User: The target is ribosomal RNA large subunit methyltransferase H from Candidatus Kaiserbacteria: MQLHFMFGGGRFDADAAALGSDYEKRLARTEKVTIQLITSKEKDAVRRRDDESAKMLKAISDDDFVIVFDERGMRYTSEKFAQILSRAEANSMRVICIVGGAYGINDAVRSRANVLIAFGDMIFPHDLARIMVLEQAYRARSIASGSKYHHAG

The starting design is an 86-residue minibinder: EKLILDVRVRDSRGRERELRLYVDVEEGEEGMFFVTVAADADLDSAELRQVRRHAREAAKRALGDEVNALFITVDENADGAELLAR

Backbone model:
């Protein structure tokens, strides 16, 4: 099974990159993990969002299980996300986790998603959202394996 | 919820055919929906991908905004009529 991350909006800031790389390395111990950065040269917010979204969709196969992190999604506990991720891996060779760039993703990406997840009601900058997704994926693996990284309850 | 679809698919050798899909949608907890699909035909990998896509699209159209998580299984051993009769 391959766990693939699509992040809109280009490269991490240097400090965020270090933390993201740490979680990526932890995941890679037990998973085939890849990260793809999706960027656009468009300056207009709507055009950039749509261009990034189109590039994401072009990279997705019908066989992919697609999890989109977006404020319109449902809020799940870490335990439920672990369950969702495990079910996704049982049904697909590649699971894709998507985080939009500064202007989000468009309705076409939402429509493609198998699962839509929100972190809550607060707003986060996209670099932090990327790190949260990597951390939660690692936490989900820890829950599945019984590792003490996750504290139940 | 139960759906019947007629869809066009293309096999890995480029041949097109129309398939009847029998789709059973069960609601789980927390916006999760579980979709089982039967086609009364043997499917190659290319056709299977298209069947999954058709089932995903049809389930989302039928359920609208209620769908937050959609899990799709193609049951290659199921009889379509029996799937919907259960």
């Amino acid at each position: 099974m391959q766990l693939h991350f699509m992040f809109g909006g280009g490269r991490f800031d240097a400090d965020a990159a270090a933390l993201g790389s740490d979680y990526e390395k932890r995941l890679a111990r037990t998973e085939k993990v890849t990260i793809q950065l999706i960027t656009s040269k468009e300056k207009d917010a709507v055009r950039r969002r749509d261009d990034e979204s189109a590039k994401m969709l072009k990279a997705i196969s019908d066989d992919d299980f697609v999890i989109v992190f977006d404020e319109r999604g449902m809020r799940y506990t870490s335990e439920k996300f672990a369950q969702i991720l495990s079910r996704a891996e049982a049904n697909s060779m590649r699971v894709i986790c998507i985080v939009g760039g500064a202007y989000g993703i468009n309705d076409a990406v939402r429509s493609r998603a198998n699962v839509l997840i929100a972190f809550g009601d607060m707003i986060f900058p996209h670099d932090l959202a990327r790190i949260m997704v990597l951390e939660q994926a690692y936490r989900a693996r820890s829950i599945a394996s019984g590792s003490k990284y996750h504290h139940a309850g | 919820e139960k759906l019947i679809l007629d869809v066009r698919v293309r096999d890995s050798r480029g041949r097109e055919r129309e398939l009847r899909l029998y789709v059973d949608v069960e609601e789980g907890e927390e916006g999760m929906f579980f979709v089982t699909v039967a086609a009364d035909a043997d499917l190659d990998s290319a056709e299977l991908r298209q069947v999954r896509r058709h089932a995903r699209e049809a389930a989302k159209r039928a359920l609208g905004d209620e769908v937050n998580a959609l899990f799709i299984t193609v049951d290659e051993n199921a009889d379509g009529a029996e799937l919907l009769a259960r």

Where do they meet?

Advisor: The binder's fourth strand pairs with the target around N114 to L116, beside a hydrophobic patch at F65 and I84. Its first helix faces the target's D62, D63 and R112, and its acidic side chains reach the target's K80. All structures and binding effects here are computed predictions, not measurements. Each mutant is compared with the reference, the best design so far.

User: Binder R56 lies against target R112, A69 against V115, and F71 against F65, I84 and R87. Would R56H, A69L and F71W make it hold on more firmly?

Advisor: No, less firmly, the predictions say. No reliable placement emerges. Two side chains grow at the paired strand, so crowding is possible, but no single replacement can be blamed.

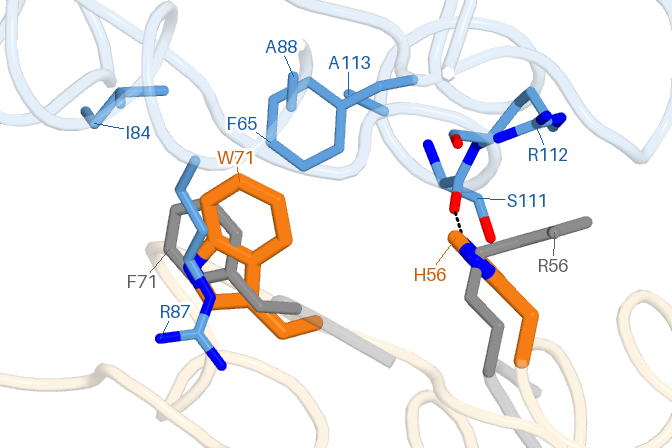
F71W and R56H near target F65, I84, R87 and R112, with old side chains gray, new ones orange and target residues blue. These views use one predicted model apiece and draw its polar contacts as dashes; the text counts only contacts that most of the models share.

User: Binder M32 rests on target Y76, K80 and I84. Is M32E a gain or a loss?

Advisor: A predicted gain, and this becomes the reference. E32 forms a salt bridge with target K80, as binder E29 does. That charge pairing apparently outweighs losing the methionine's packing and binder E30's contacts with Y76.

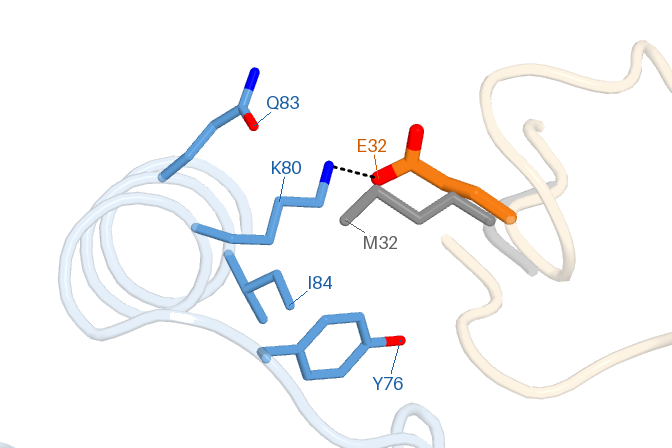
M32E beside target Y76, K80 and I84.

User: Binder A69 touches target V115. Does A69K cost us anything?

Advisor: Yes, a great deal of predicted binding, and the complex becomes uncertain. A long, charged side chain probably fits poorly where a methyl group meets valine.

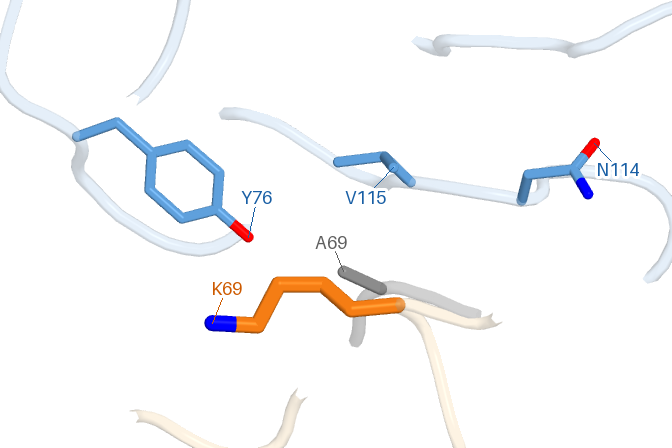
A69K near target Y76, N114 and V115.

User: Binder E29 and E32 pair with target K80, and L70 hydrogen-bonds to N114. Do E29Q, E32Q and L70Q improve affinity?

Advisor: No, predicted affinity drops sharply, with no dependable binding arrangement. Glutamine cannot form those salt bridges, though the change at 70 could matter as much.

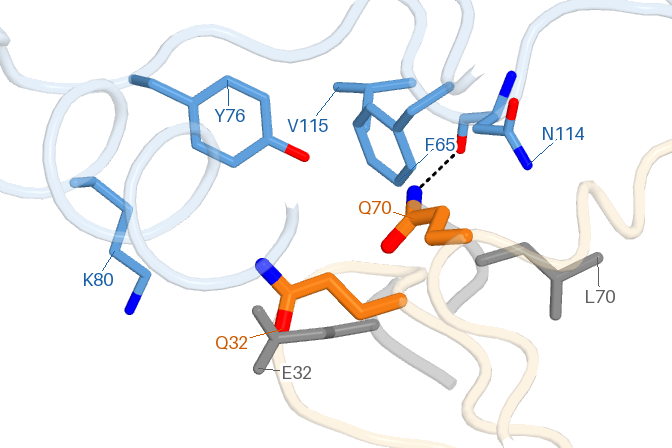
L70Q and E32Q near target Y76, K80 and N114.

User: Binder F34 touches target R87, R49 pairs with D63, and N68 hydrogen-bonds to M74, Y76 and L116. Is binding worse after F34V, R49Y and N68D?

Advisor: Yes, it is predicted to be far worse, and the binder cannot be placed with confidence. Lost packing, a lost salt bridge and a new charge near the target's backbone are all possible causes.

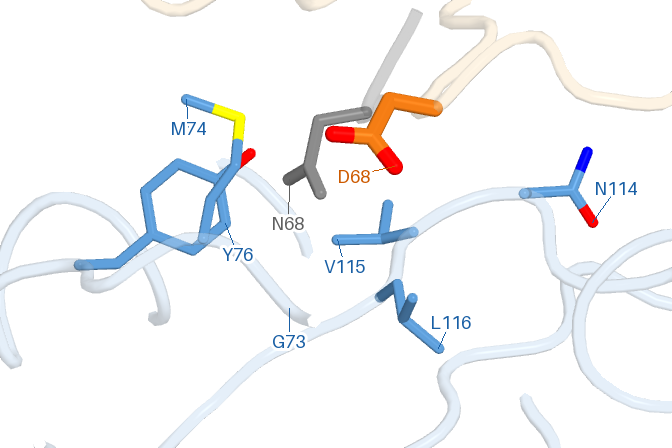
N68D near target M74, Y76 and L116.

User: Binder L70 bonds to target N114 through its backbone. True or false: L70S weakens binding.

Advisor: True, it is predicted to be much weaker, with no trustworthy pose. Serine has the same backbone groups, so leucine's side chain may help hold the strand in position.

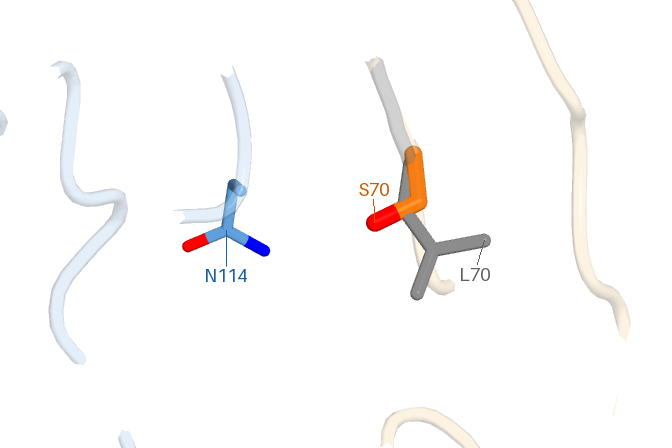
L70S beside target N114.

User: Back to binder N68, with its hydrogen bonds to target M74, Y76 and L116. Would N68F give a firmer hold?

Advisor: Yes, firmer in the predictions, and it joins M32E in the reference. F68 lies against target G73 and M74 and keeps the backbone pairing with L116. The other hydrogen bonds go, as do a salt bridge from binder R56 to D62 and one bond from L70 to N114. Covering the target's loop with a ring seems to be worth more.

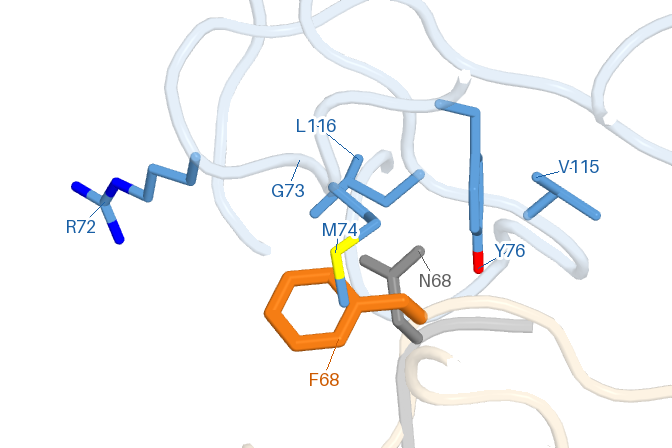
N68F beside target G73, M74, Y76 and L116.

User: Binder A58, in the first helix, has no lasting target contact. Is A58G a gain or a loss?

Advisor: Neither, by prediction, so the reference stays. G58 makes no steady contact either, and any loosening of the helix does not show.

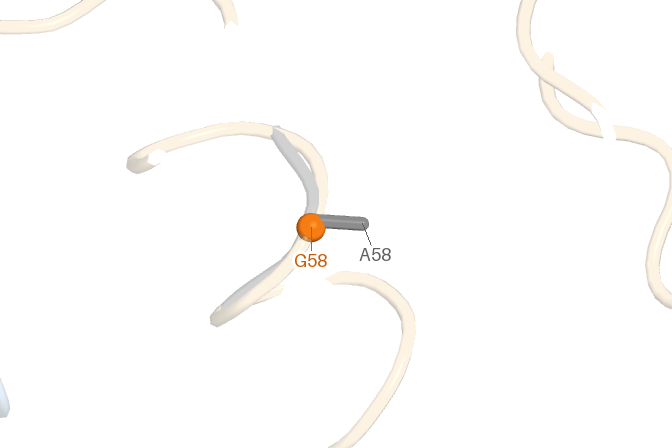
A58G, with no target residue close enough to draw.

User: Binder R13 and A59 have no steady contacts, and R52 now only grazes target N91. Do R13A, R52I and A59V cost anything?

Advisor: No, they gain predicted binding, and all three enter the reference. I52 just brushes target D62 and D63, while A13 and V59 stay out of contact. Binder R56 gains a salt bridge and a hydrogen bond to D62, and R49 loses its bridge to D63. The helix may sit better, but the credit cannot be divided.

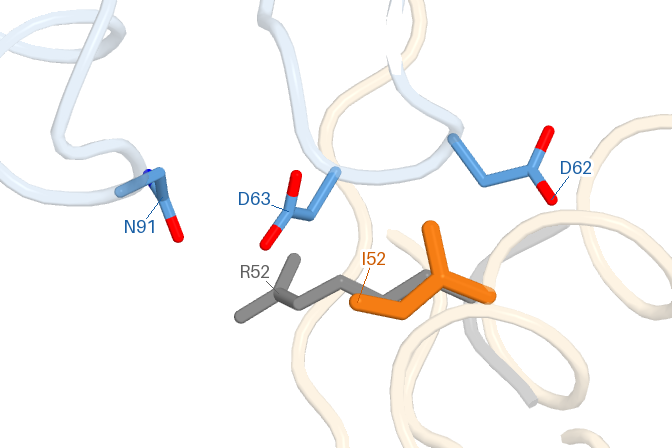
R52I near target D62, D63 and N91.

User: Binder L70 still pairs with the backbone of target N114. Does L70W raise affinity?

Advisor: No, it greatly reduces predicted affinity. W70 keeps that pairing, leans on N114 and hydrogen-bonds to the backbone of target A113. However, binder F71 loses I84, K60 loses R110, and E30 takes over E29's bridge to K80. The bulky ring probably shifts the neighboring contacts.

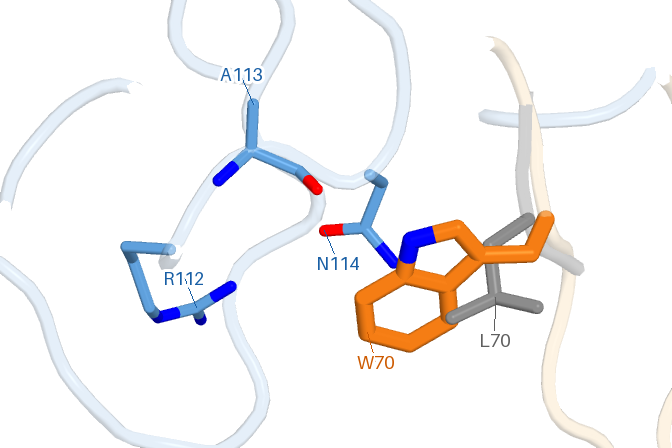
L70W beside target R112, A113 and N114.

User: Binder E29 pairs with target K80, F68 covers G73 and M74, and F71 meets F65, I84 and R87. Is binding worse after E29Y, F68L and F71V?

Advisor: Yes, far worse in the model, and the binder moves. Y29 now touches target A17, A18 and S21, L68 touches K25, and V71 touches I35 and L37. Removing a charge and two rings together probably leaves too little to hold the original site.

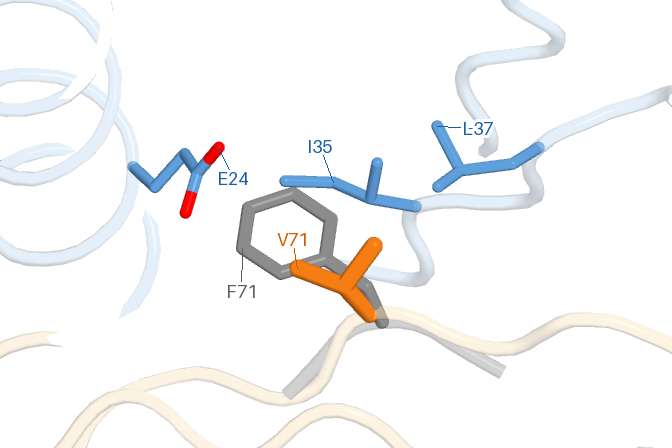
F71V near target E24, I35 and L37, with the old binder laid onto the new pose.

User: Binder R56 bonds to both the side chain and backbone of target D62, and rests on R112. True or false: R56K weakens binding.

Advisor: True, predicted binding is much weaker. K56 loses those contacts but stays near R112's like charge. Binder K60 also loses target R110, although R49 regains its bridge to D63. Arginine's broad, flat tip can donate several hydrogen bonds while stacking on another arginine, which likely explains why charge alone is insufficient.

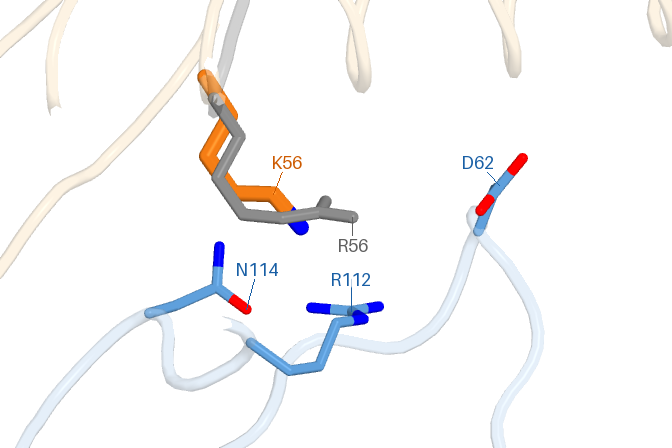
R56K near target D62, R112 and N114.

User: Binder N77 sits in a loop without steady target contact. Would N77D tighten the hold?

Advisor: No, the predicted hold is about as firm as before, and N77 stays. The new charge finds no partner on the target.

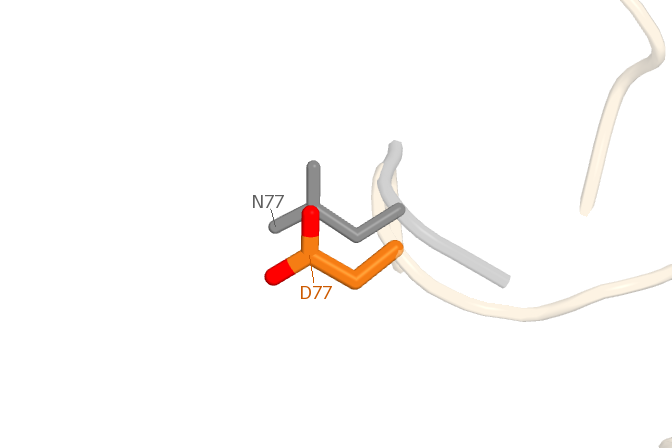
N77D, with no target residue within drawing range.

User: Binder A69, L70 and F71 meet target V115, N114 and the F65 patch, respectively. Are A69P, L70I and F71K a gain or a loss?

Advisor: A large predicted loss, with a different pose. P69 has no steady contact, I70 touches target A28, and K71 meets I35 and forms a salt bridge with E24. Proline can disrupt a strand and lysine suits a hydrophobic patch poorly, but their effects are not separated.

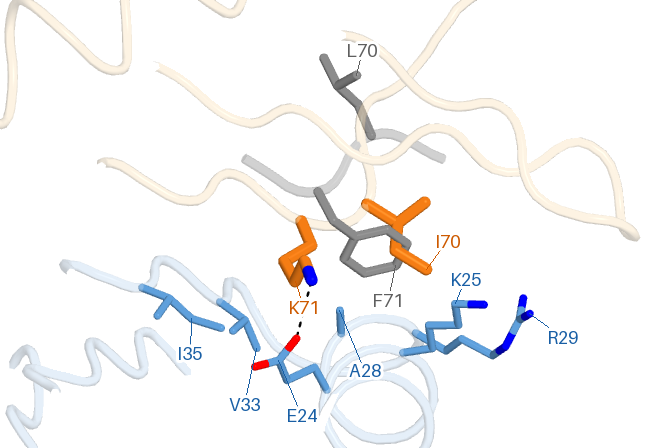
F71K and L70I near target E24, A28 and I35, with the old binder laid onto the new pose.

User: Binder T73 only skims target N91. Does T73D cost anything?

Advisor: No, predicted binding holds, and the reference is unchanged. D73 loses that faint contact, which apparently contributes little.

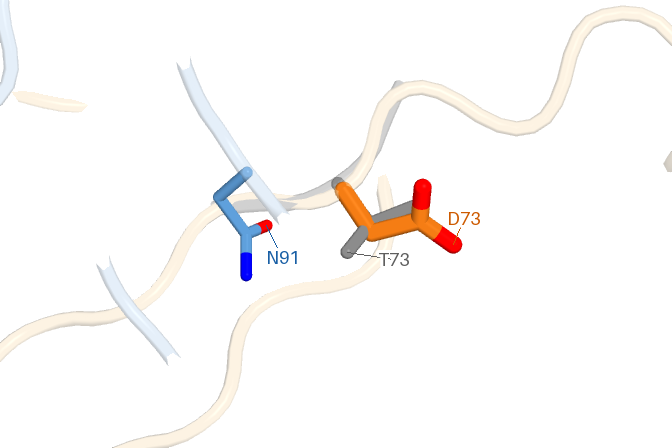
T73D near target N91.

User: What about L70T, at the binder's backbone pairing with target N114? Does affinity improve?

Advisor: No, predicted affinity falls steeply. The pairing survives, so the contacts do not explain it. Since serine and tryptophan also lose, leucine's size and hydrophobic shape may matter, perhaps for the binder's own packing.

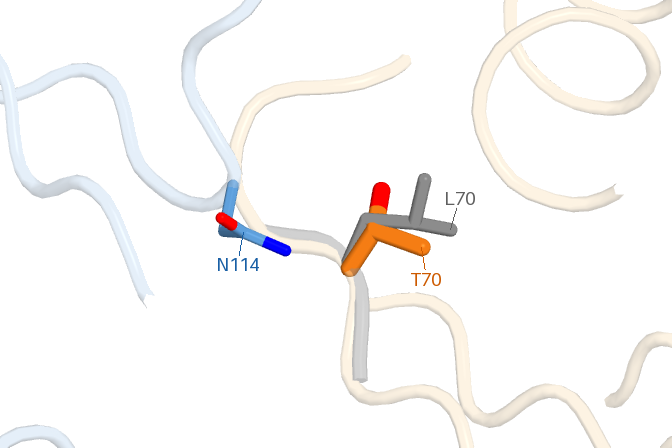
L70T beside target N114.

User: Binder I72, on the fourth strand, has no steady target contact. Is binding worse after I72V?

Advisor: Yes, it is predicted to be worse. V72 also stays out of contact, yet binder E29 loses target K80 and R56 loses D62, while E30 picks up M74 and Y76. The smaller side chain may change how the strand and helix sit.

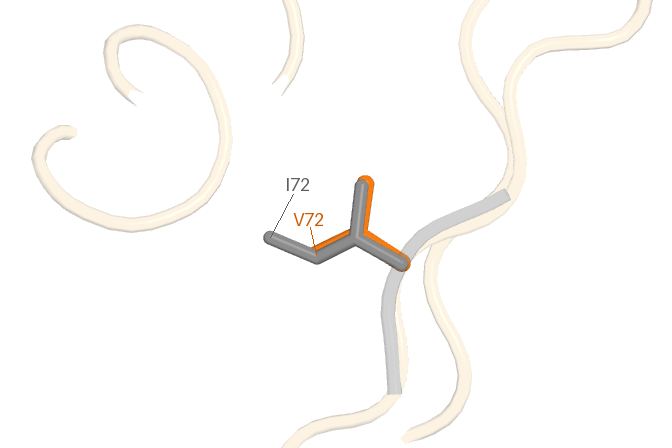
I72V, with no target residue near enough to show.

User: Which design is best overall?

Advisor: The one carrying R13A, M32E, R52I, A59V and N68F. Its predicted binding is far better than the start's, and its modelled interface is confident.

Its sequence is: EKLILDVRVRDSAGRERELRLYVDVEEGEEGEFFVTVAADADLDSAELRQVIRHAREAVKRALGDEVFALFITVDENADGAELLAR

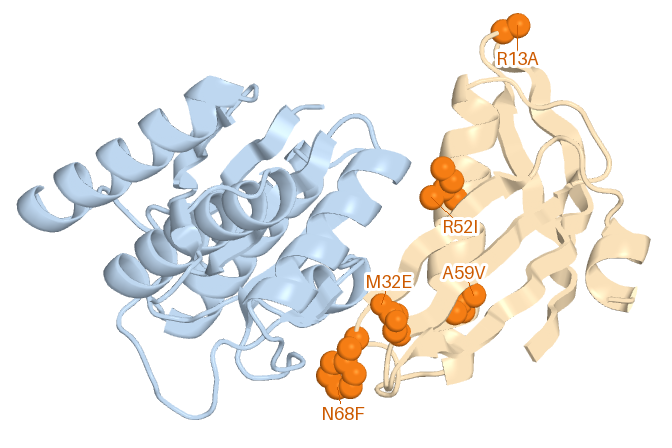
The final complex, with the target pale blue, the binder pale orange and side chains that differ from the start as orange spheres.

User: So what does this target want from a binder?

Advisor: The predictions favor a strand paired with target N114 and L116. Along it, they favor phenylalanine at binder 68 over target G73 and M74, a small alanine at 69 against V115, leucine at 70 and isoleucine at 72. Binder F71 covers target F65, I84 and R87, with F34 also on R87, although neither is replaced alone.

Around that strand, they favor glutamates at binder 29 and 32 facing target K80, and a basic helix face: R53 and especially R56 at target D62, and K60 at the backbone of R110, S111 and A113. Binder positions 58, 73 and 77 tolerate the replacements tried. The predictions argue against lysine at 56 or 69, smaller polar or much bulkier residues at 70, and trimming 72, even though it makes no steady contact with the target.